The target was the CdiI immunity protein domain-containing protein from Pasteurellaceae.

Target sequence: MYQNLKYLFSSYFHQDWMLTEGETLEDVLNSFKRNESVEILQKVVCELSILLDQKYVGEDFVYSLGCFMIPEKEPDGNILLWLRKIQKYLELT

Starting minibinder sequence: SRRRVEELRERVAPLRQELRRPPEIDDEFKDRAHAKYLARAEGKSIEEQLEAYLEFARELVEYARSQ

The predicted pose of the binder on its target:
């Protein structure tokens, strides 16, 4: 159950995210890191690891977790690469 | 003006944080409030759009607290 990932997606990748968080994926993720506990951050990284082990993840699944739109999608639409990018960014100190 | 945008976003953040908690806001109310914000923000600078968003966010928080 991806509750912390749902929280990230629905709360930060919301309808007006470019206005409230910033213009880039990094801006959204920096906002998340500024406003949330290390505990929540670590839980999201862990849930991403579990999700990335699934070989059937599509954009539909990301939208089902509450993401309004996927900023800076990978050129080939590969959602797993996008998710890995997020995980790597959140693992930086 | 980047500094002003950053300041406005910092003022928005705690309101966003409050809205991430229950109780849920009625979708009809939320849609009406958002439409008002879009109308105020249309054609405006980023700073003015953020000011309109602040008012929208405050309206939602006030509604949520009244429930």

All structures and effects on binding described here were computed predictions, and none was measured.

The starting binder served as the first template, and the first mutant carried p.Arg9Lys+p.Leu50Lys. In helix 1, Arg9 had hydrogen-bonded to the backbone of target Met18 and Leu19 and touched Thr20, while Leu50 in helix 3 had rested on target Leu19. The pair was predicted to diminish binding sharply. No reliable bound arrangement emerged, possibly because Lys50 brought a charge to a hydrophobic contact.

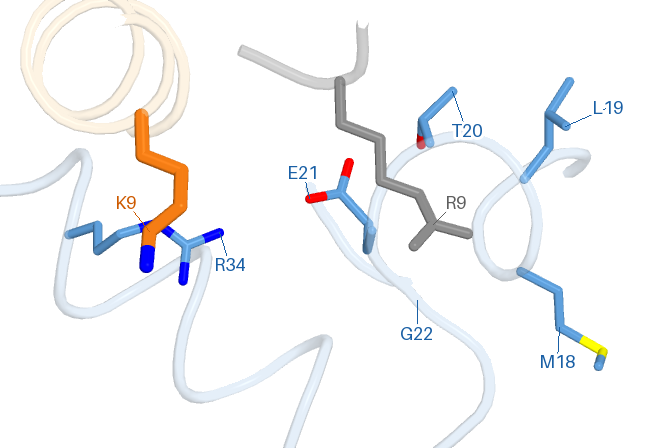
The p.Arg9Lys edit is shown with the old side chain in gray, the new one in orange, and target residues including Met18, Leu19 and Thr20 in blue. Each close-up shows one of several predicted models, with close polar atoms joined by dashes; the text follows the consensus of the predictions, so the two can differ.

In p.Arg9Leu+p.Tyr37Gln, the same arginine was replaced along with Tyr37 of helix 2, which had lain against target Asp16 and Leu19. Predicted binding was greatly diminished, and the binder could not be placed with confidence. Glutamine may have covered target Leu19 less well than an aromatic ring, although neither edit was tested alone.

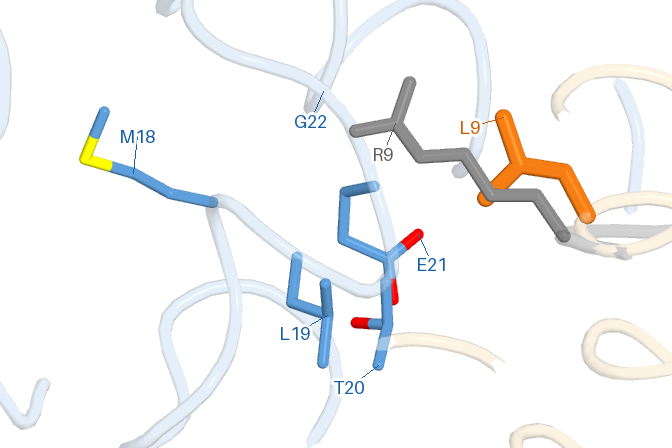
The p.Arg9Leu edit is shown with target Met18, Leu19 and Thr20.

The mutant p.Arg20Thr+p.Tyr53Lys altered helices 1 and 3. Arg20 had contacted target Tyr7, Ser11 and Tyr12, hydrogen-bonding to Tyr12 and the Ser11 backbone, and Tyr53 had covered target Asp16, Leu19 and Thr20. These edits were predicted to diminish binding severely, leaving the complex uncertain. Threonine was probably too short for the arginine's bonds, and lysine lacked the tyrosine's flat face.

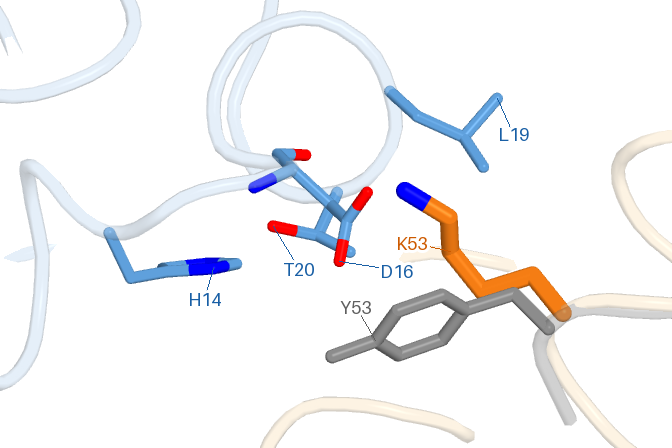
Target His14, Asp16, Leu19 and Thr20 are drawn around p.Tyr53Lys.

Next came p.Arg16Lys+p.Leu50Tyr. Arg16 in helix 1 had leaned on target His14 and bonded to the Ser11 backbone, and Leu50 had met target Leu19. Modelled binding was much diminished, with no dependable pose. Lysine kept the charge but perhaps not the hydrogen-bond geometry, and tyrosine may have crowded target Leu19.

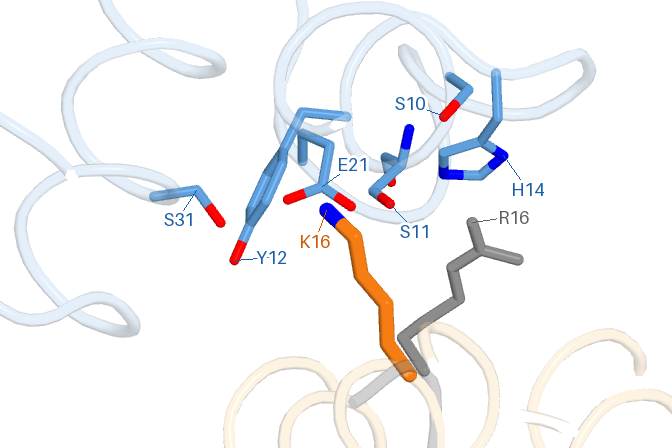
The p.Arg16Lys edit appears with target Ser11, His14 and Glu21.

With p.Tyr37Phe+p.Gln49Asn, two binder neighbours of target Leu19 changed: Tyr37, which also touched target Asp16, and Gln49 in helix 3. The combination was predicted to diminish binding markedly, and its contacts could not be assigned. The shorter Asn49 may have fallen out of reach, but the old contacts did not readily explain so large an effect from such conservative edits.

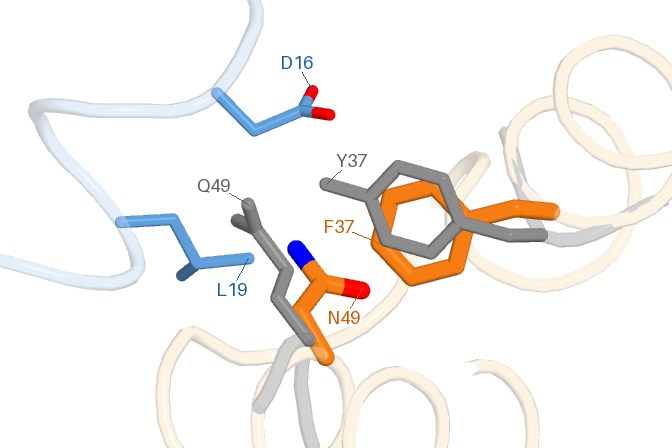
The edits p.Tyr37Phe+p.Gln49Asn are shown with target Asp16 and Leu19.

The mutant p.Ala13Ser+p.Ile46Lys replaced Ala13 in helix 1, which had grazed target Asn35, and Ile46 in helix 3, which had just reached target Leu19. It was predicted to boost binding and became the template. Ser13 hydrogen-bonded to target Asn35, Lys46 formed a salt bridge with target Glu23, and binder Arg16 gained a hydrogen bond to target His14. Polar partners apparently suited these peripheral sites, though the benefit could not be divided between them.

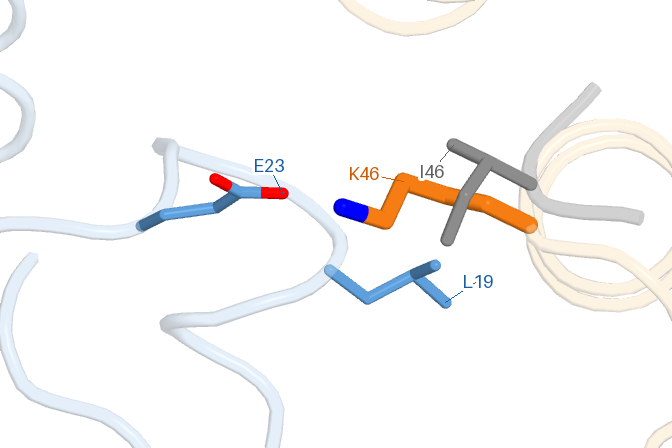
Target Leu19 and Glu23 are drawn beside p.Ile46Lys.

In p.Asp26Pro+p.Tyr37Phe, the binder's loop residue Asp26 had made no lasting target contact, while Tyr37 in this template rested on target Leu19. Predicted binding was boosted, and both edits entered the template. Phe37 kept the contact with target Leu19, suggesting that the hydroxyl was dispensable, and Pro26 remained without a steady partner. Proline may have stiffened the loop, but the contacts did not explain the gain.

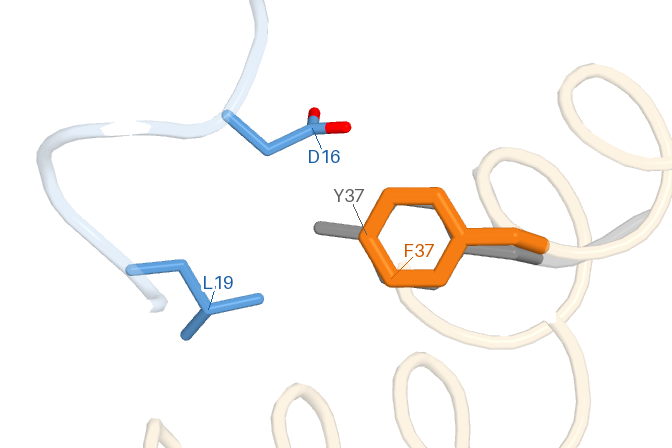
The p.Tyr37Phe edit is shown with target Asp16 and Leu19.

The edits p.Gln17Ser+p.His34Phe followed. Gln17 in helix 1 had hydrogen-bonded to target Tyr12, Glu36 and the Asn35 backbone, and His34 in helix 2 had contacted target Gln15 and Asp16, bonding to the latter. Binding was predicted to diminish steeply, and no trustworthy complex resulted. Phenylalanine's inability to donate a hydrogen bond to the carboxylate and serine's short reach were both plausible causes.

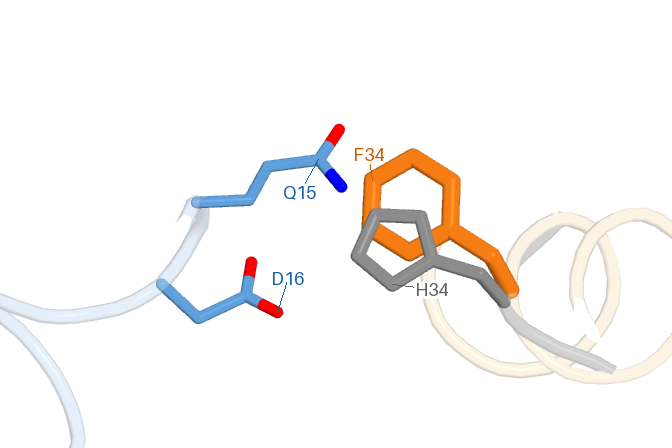
Target Gln15 and Asp16 are drawn with p.His34Phe.

The mutant p.Arg16Asn+p.Arg20Tyr exchanged both arginines that had bonded to the target's Ser11 backbone, the first also touching target His14 and the second Tyr7 and Tyr12. It was predicted to diminish binding greatly. The binder's position became uncertain, probably because neither replacement offered a long, positively charged hydrogen-bond donor.

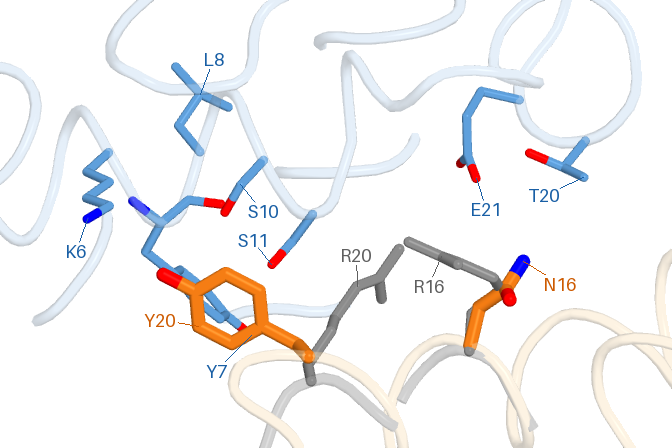
The edits p.Arg16Asn+p.Arg20Tyr appear with target Tyr7, Ser11, Thr20 and Glu21.

In p.Arg9Glu+p.Ser13Ala, the edits fell on Arg9, which had touched target Thr20 and bonded to the Met18 and Leu19 backbone, and on Ser13, the partner of target Asn35. Together they were predicted to boost binding, and the template took both. Neither new residue held a steady target contact, and binder Val12 eased away from target Thr20. However, binder Arg16 now reached target Thr20 and formed a salt bridge with Glu21, while binder Gln17 settled against target Asn35. Removing Arg9 may have let Arg16 engage this acidic region more fully.

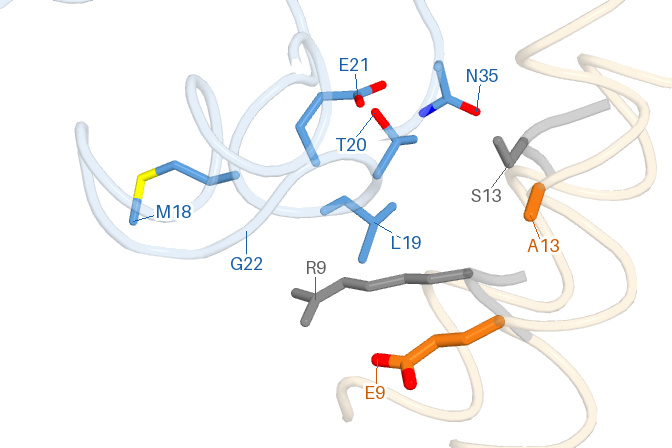
The edits p.Arg9Glu+p.Ser13Ala are shown with target Met18, Leu19, Thr20, Glu21 and Asn35.

Next was p.Arg20Gly+p.Tyr53Phe. Arg20 had engaged target Tyr7, Ser11 and Tyr12 and by now also formed a salt bridge with Glu21, while Tyr53 had spanned target Asp16, Leu19 and Thr20. Computed binding was heavily diminished, without a credible pose. Glycine removed a well-connected side chain and may have loosened the helix, so the value of the Tyr53 hydroxyl remained unknown.

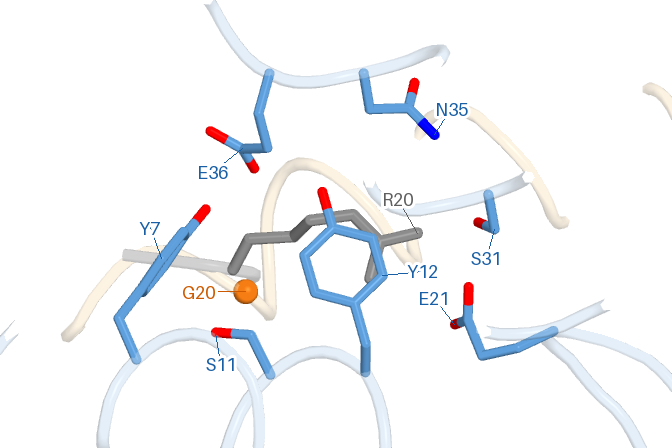
Target Tyr7, Ser11, Tyr12 and Glu21 are drawn around p.Arg20Gly.

The mutant p.Arg16Asn+p.Phe37Lys replaced the arginine that met target Ser11, His14, Thr20 and Glu21, and the ring that lay on target Asp16 and Leu19. It was predicted to diminish binding substantially. Asn16 only brushed target Thr20 and Glu21, and Lys37 found no stable partner. Binder Gln17 and His34 also lost their packing against target Asn35 and Asp16, respectively, and binder Arg20 lost its bond to the target's Ser11 backbone. The replaced residues seemed to have helped seat the wider interface.

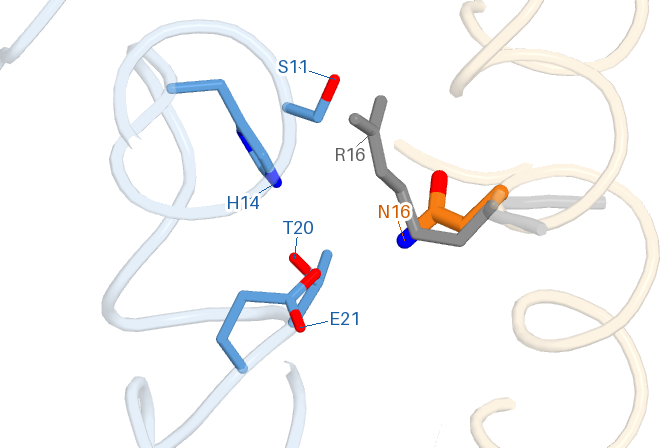
The p.Arg16Asn edit appears with target Ser11, His14, Thr20 and Glu21.

With p.Arg16Met+p.Leu50Ala, that same arginine changed alongside the leucine adjoining target Leu19. Predicted binding diminished drastically, and the new contacts were unresolved. Methionine offered length without charge or a hydrogen-bond donor, and alanine likely left target Leu19 less covered.

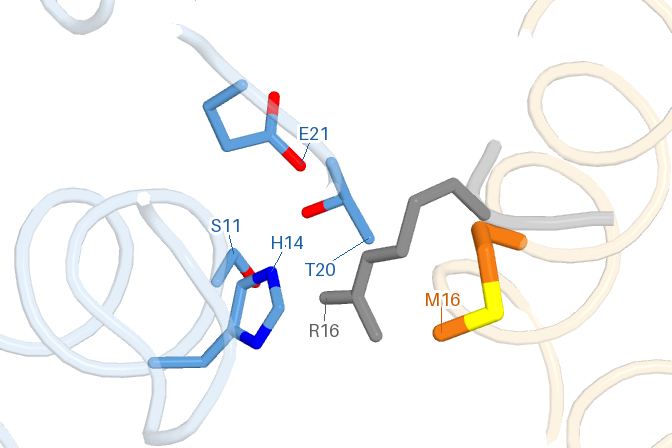
Target Ser11, His14, Thr20 and Glu21 are drawn with p.Arg16Met.

The edits p.Phe37Ile+p.Tyr53Asn involved two rings that had shared target Asp16 and Leu19, with Tyr53 also reaching target Thr20. They were predicted to diminish binding strongly. No convincing arrangement was found, which suggested that a branched aliphatic chain and a small amide could not reproduce the broad aromatic surface.

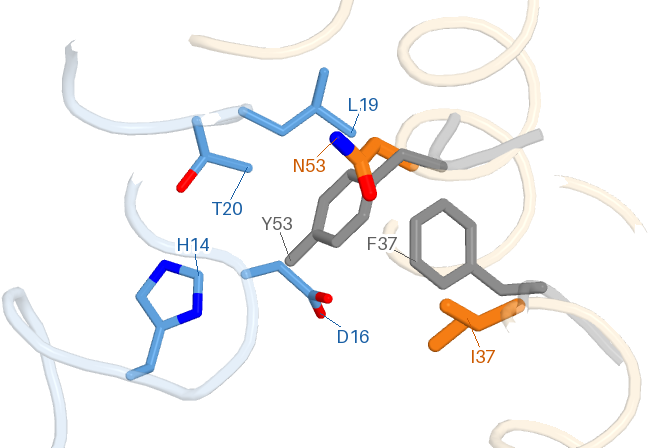
The edits p.Phe37Ile+p.Tyr53Asn are shown with target Asp16, Leu19 and Thr20.

In p.Arg21Ala+p.Tyr53Arg, the binder's loop residue Arg21 had rested against target Tyr7, and Tyr53 against target Asp16, Leu19 and Thr20. Modelled binding was far diminished, and the binder's placement was unreliable. Despite the nearby aspartate, arginine may have fitted poorly over target Leu19, and trimming binder Arg21 could have added to the cost.

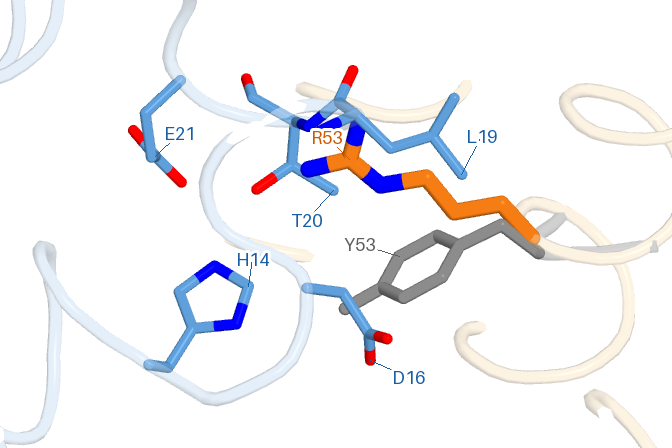
The p.Tyr53Arg edit appears with target Asp16, Leu19 and Thr20.

The mutant p.Gln17Met+p.Phe37Tyr changed the glutamine beside target Asn35 and returned a hydroxyl to the ring on target Asp16 and Leu19. It was predicted to diminish binding by a wide margin. Met17 still touched target Asn35, but Tyr37 retained only target Leu19, and binder Arg20 lost its bond to the target's Ser11 backbone. A subtle change in seating may have been responsible, though these differences seemed small for the effect.

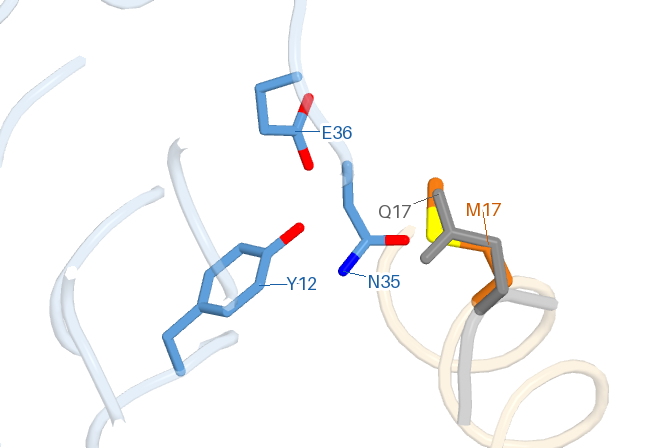
Target Tyr12, Asn35 and Glu36 are drawn around p.Gln17Met.

In p.Val12His+p.His34Ile, Val12 had only skimmed target Thr20, whereas His34 had contacted target Gln15 and hydrogen-bonded to Asp16. The prediction was of severely diminished binding, with no well-defined complex. As with phenylalanine earlier, a nonpolar residue at binder position 34 probably deprived target Asp16 of a partner, although the bulkier His12 could also have interfered.

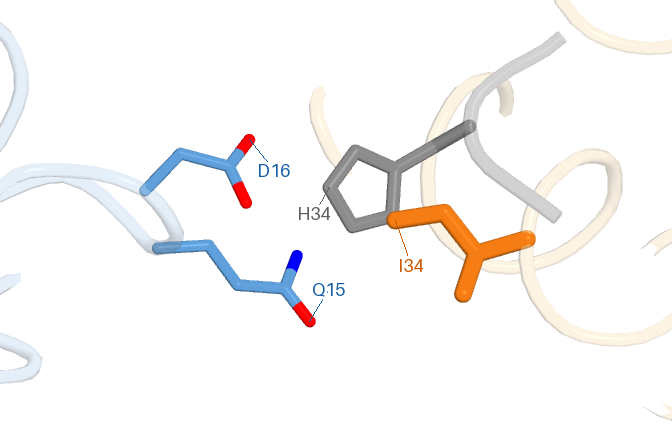
The p.His34Ile edit is shown with target Gln15 and Asp16.

The pair p.Phe37Ala+p.Lys46Leu replaced the ring over target Asp16 and Leu19 and a lysine that by now made only glancing contact with target Leu19 and Glu23. It was predicted to diminish binding sharply. The pose was uncertain, and loss of the ring seemed the likelier cause, given how little Lys46 had touched.

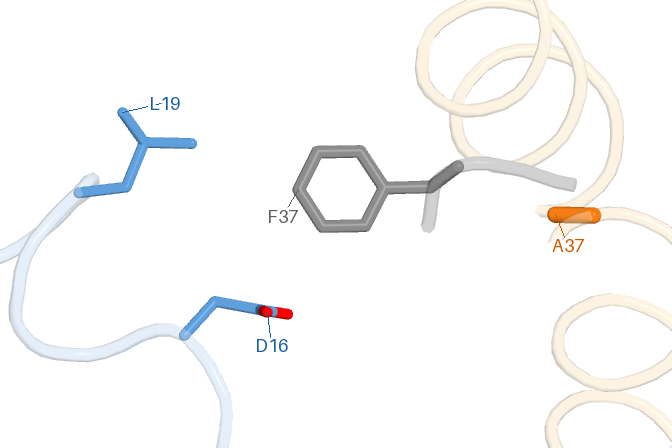
Target Asp16 and Leu19 are drawn beside p.Phe37Ala.

The mutant p.Val12Leu+p.Gln17Tyr altered Val12, at the fringe of target Thr20, and Gln17, which had lain against target Asn35. Predicted binding was greatly diminished. Leu12 made fuller contact with target Thr20, but Tyr17 had no steady partner and the binder shifted. Its Arg16 lost packing against target His14 and Thr20, and its Arg20 backbone no longer bonded to target Ser11. The added bulk may have displaced helix 1.

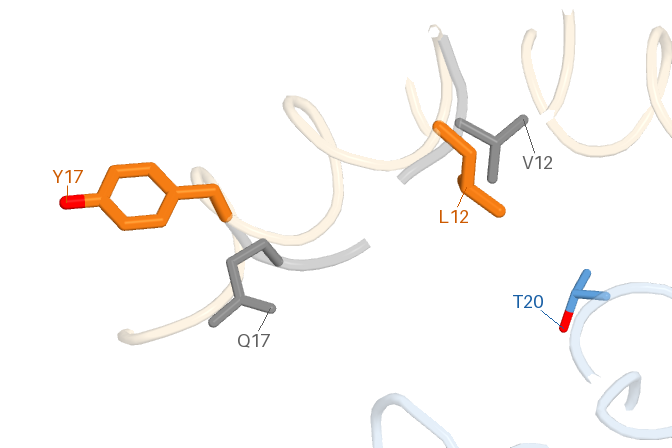
The edits p.Val12Leu+p.Gln17Tyr are shown with target Thr20.

The best design overall was the template established by p.Arg9Glu+p.Ser13Ala. With position 13 back to alanine, it differed from the start by p.Arg9Glu+p.Asp26Pro+p.Tyr37Phe+p.Ile46Lys, which together were predicted to boost binding greatly and gave a confidently modelled interface.

Final binder sequence: SRRRVEELEERVAPLRQELRRPPEIPDEFKDRAHAKFLARAEGKSKEEQLEAYLEFARELVEYARSQ

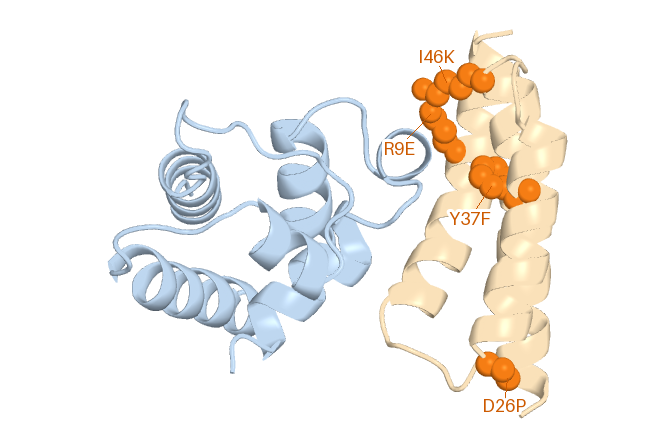
The whole final complex is shown with the target in pale blue, the binder in pale orange, and side chains that differ from the start as orange spheres.

The predictions favored a binder that served two neighbouring parts of the target. For the polar part, they favored arginines at binder positions 16 and 20, both bonding to the target's Ser11 backbone and pairing with its Glu21. Binder Gln17 against target Asn35 and binder Arg21 against target Tyr7 flanked them. Around target Leu19, they favored a largely hydrophobic cover of binder Phe37, Leu50 and Tyr53, edged by Gln49, with binder His34 supplying a hydrogen bond to target Asp16. Binder Glu9, Pro26 and Lys46 belonged to the favored combination despite making little or no direct contact in it.

The predictions argued against replacing either central arginine, even with lysine at 16, removing the rings at 37 or 53, making 34 nonpolar, changing the size or charge of Leu50, or enlarging 12 and 17 together. Because every mutant carried two edits, these preferences remained inferences, and context mattered: p.Tyr37Phe accompanied both a large predicted loss and a predicted gain.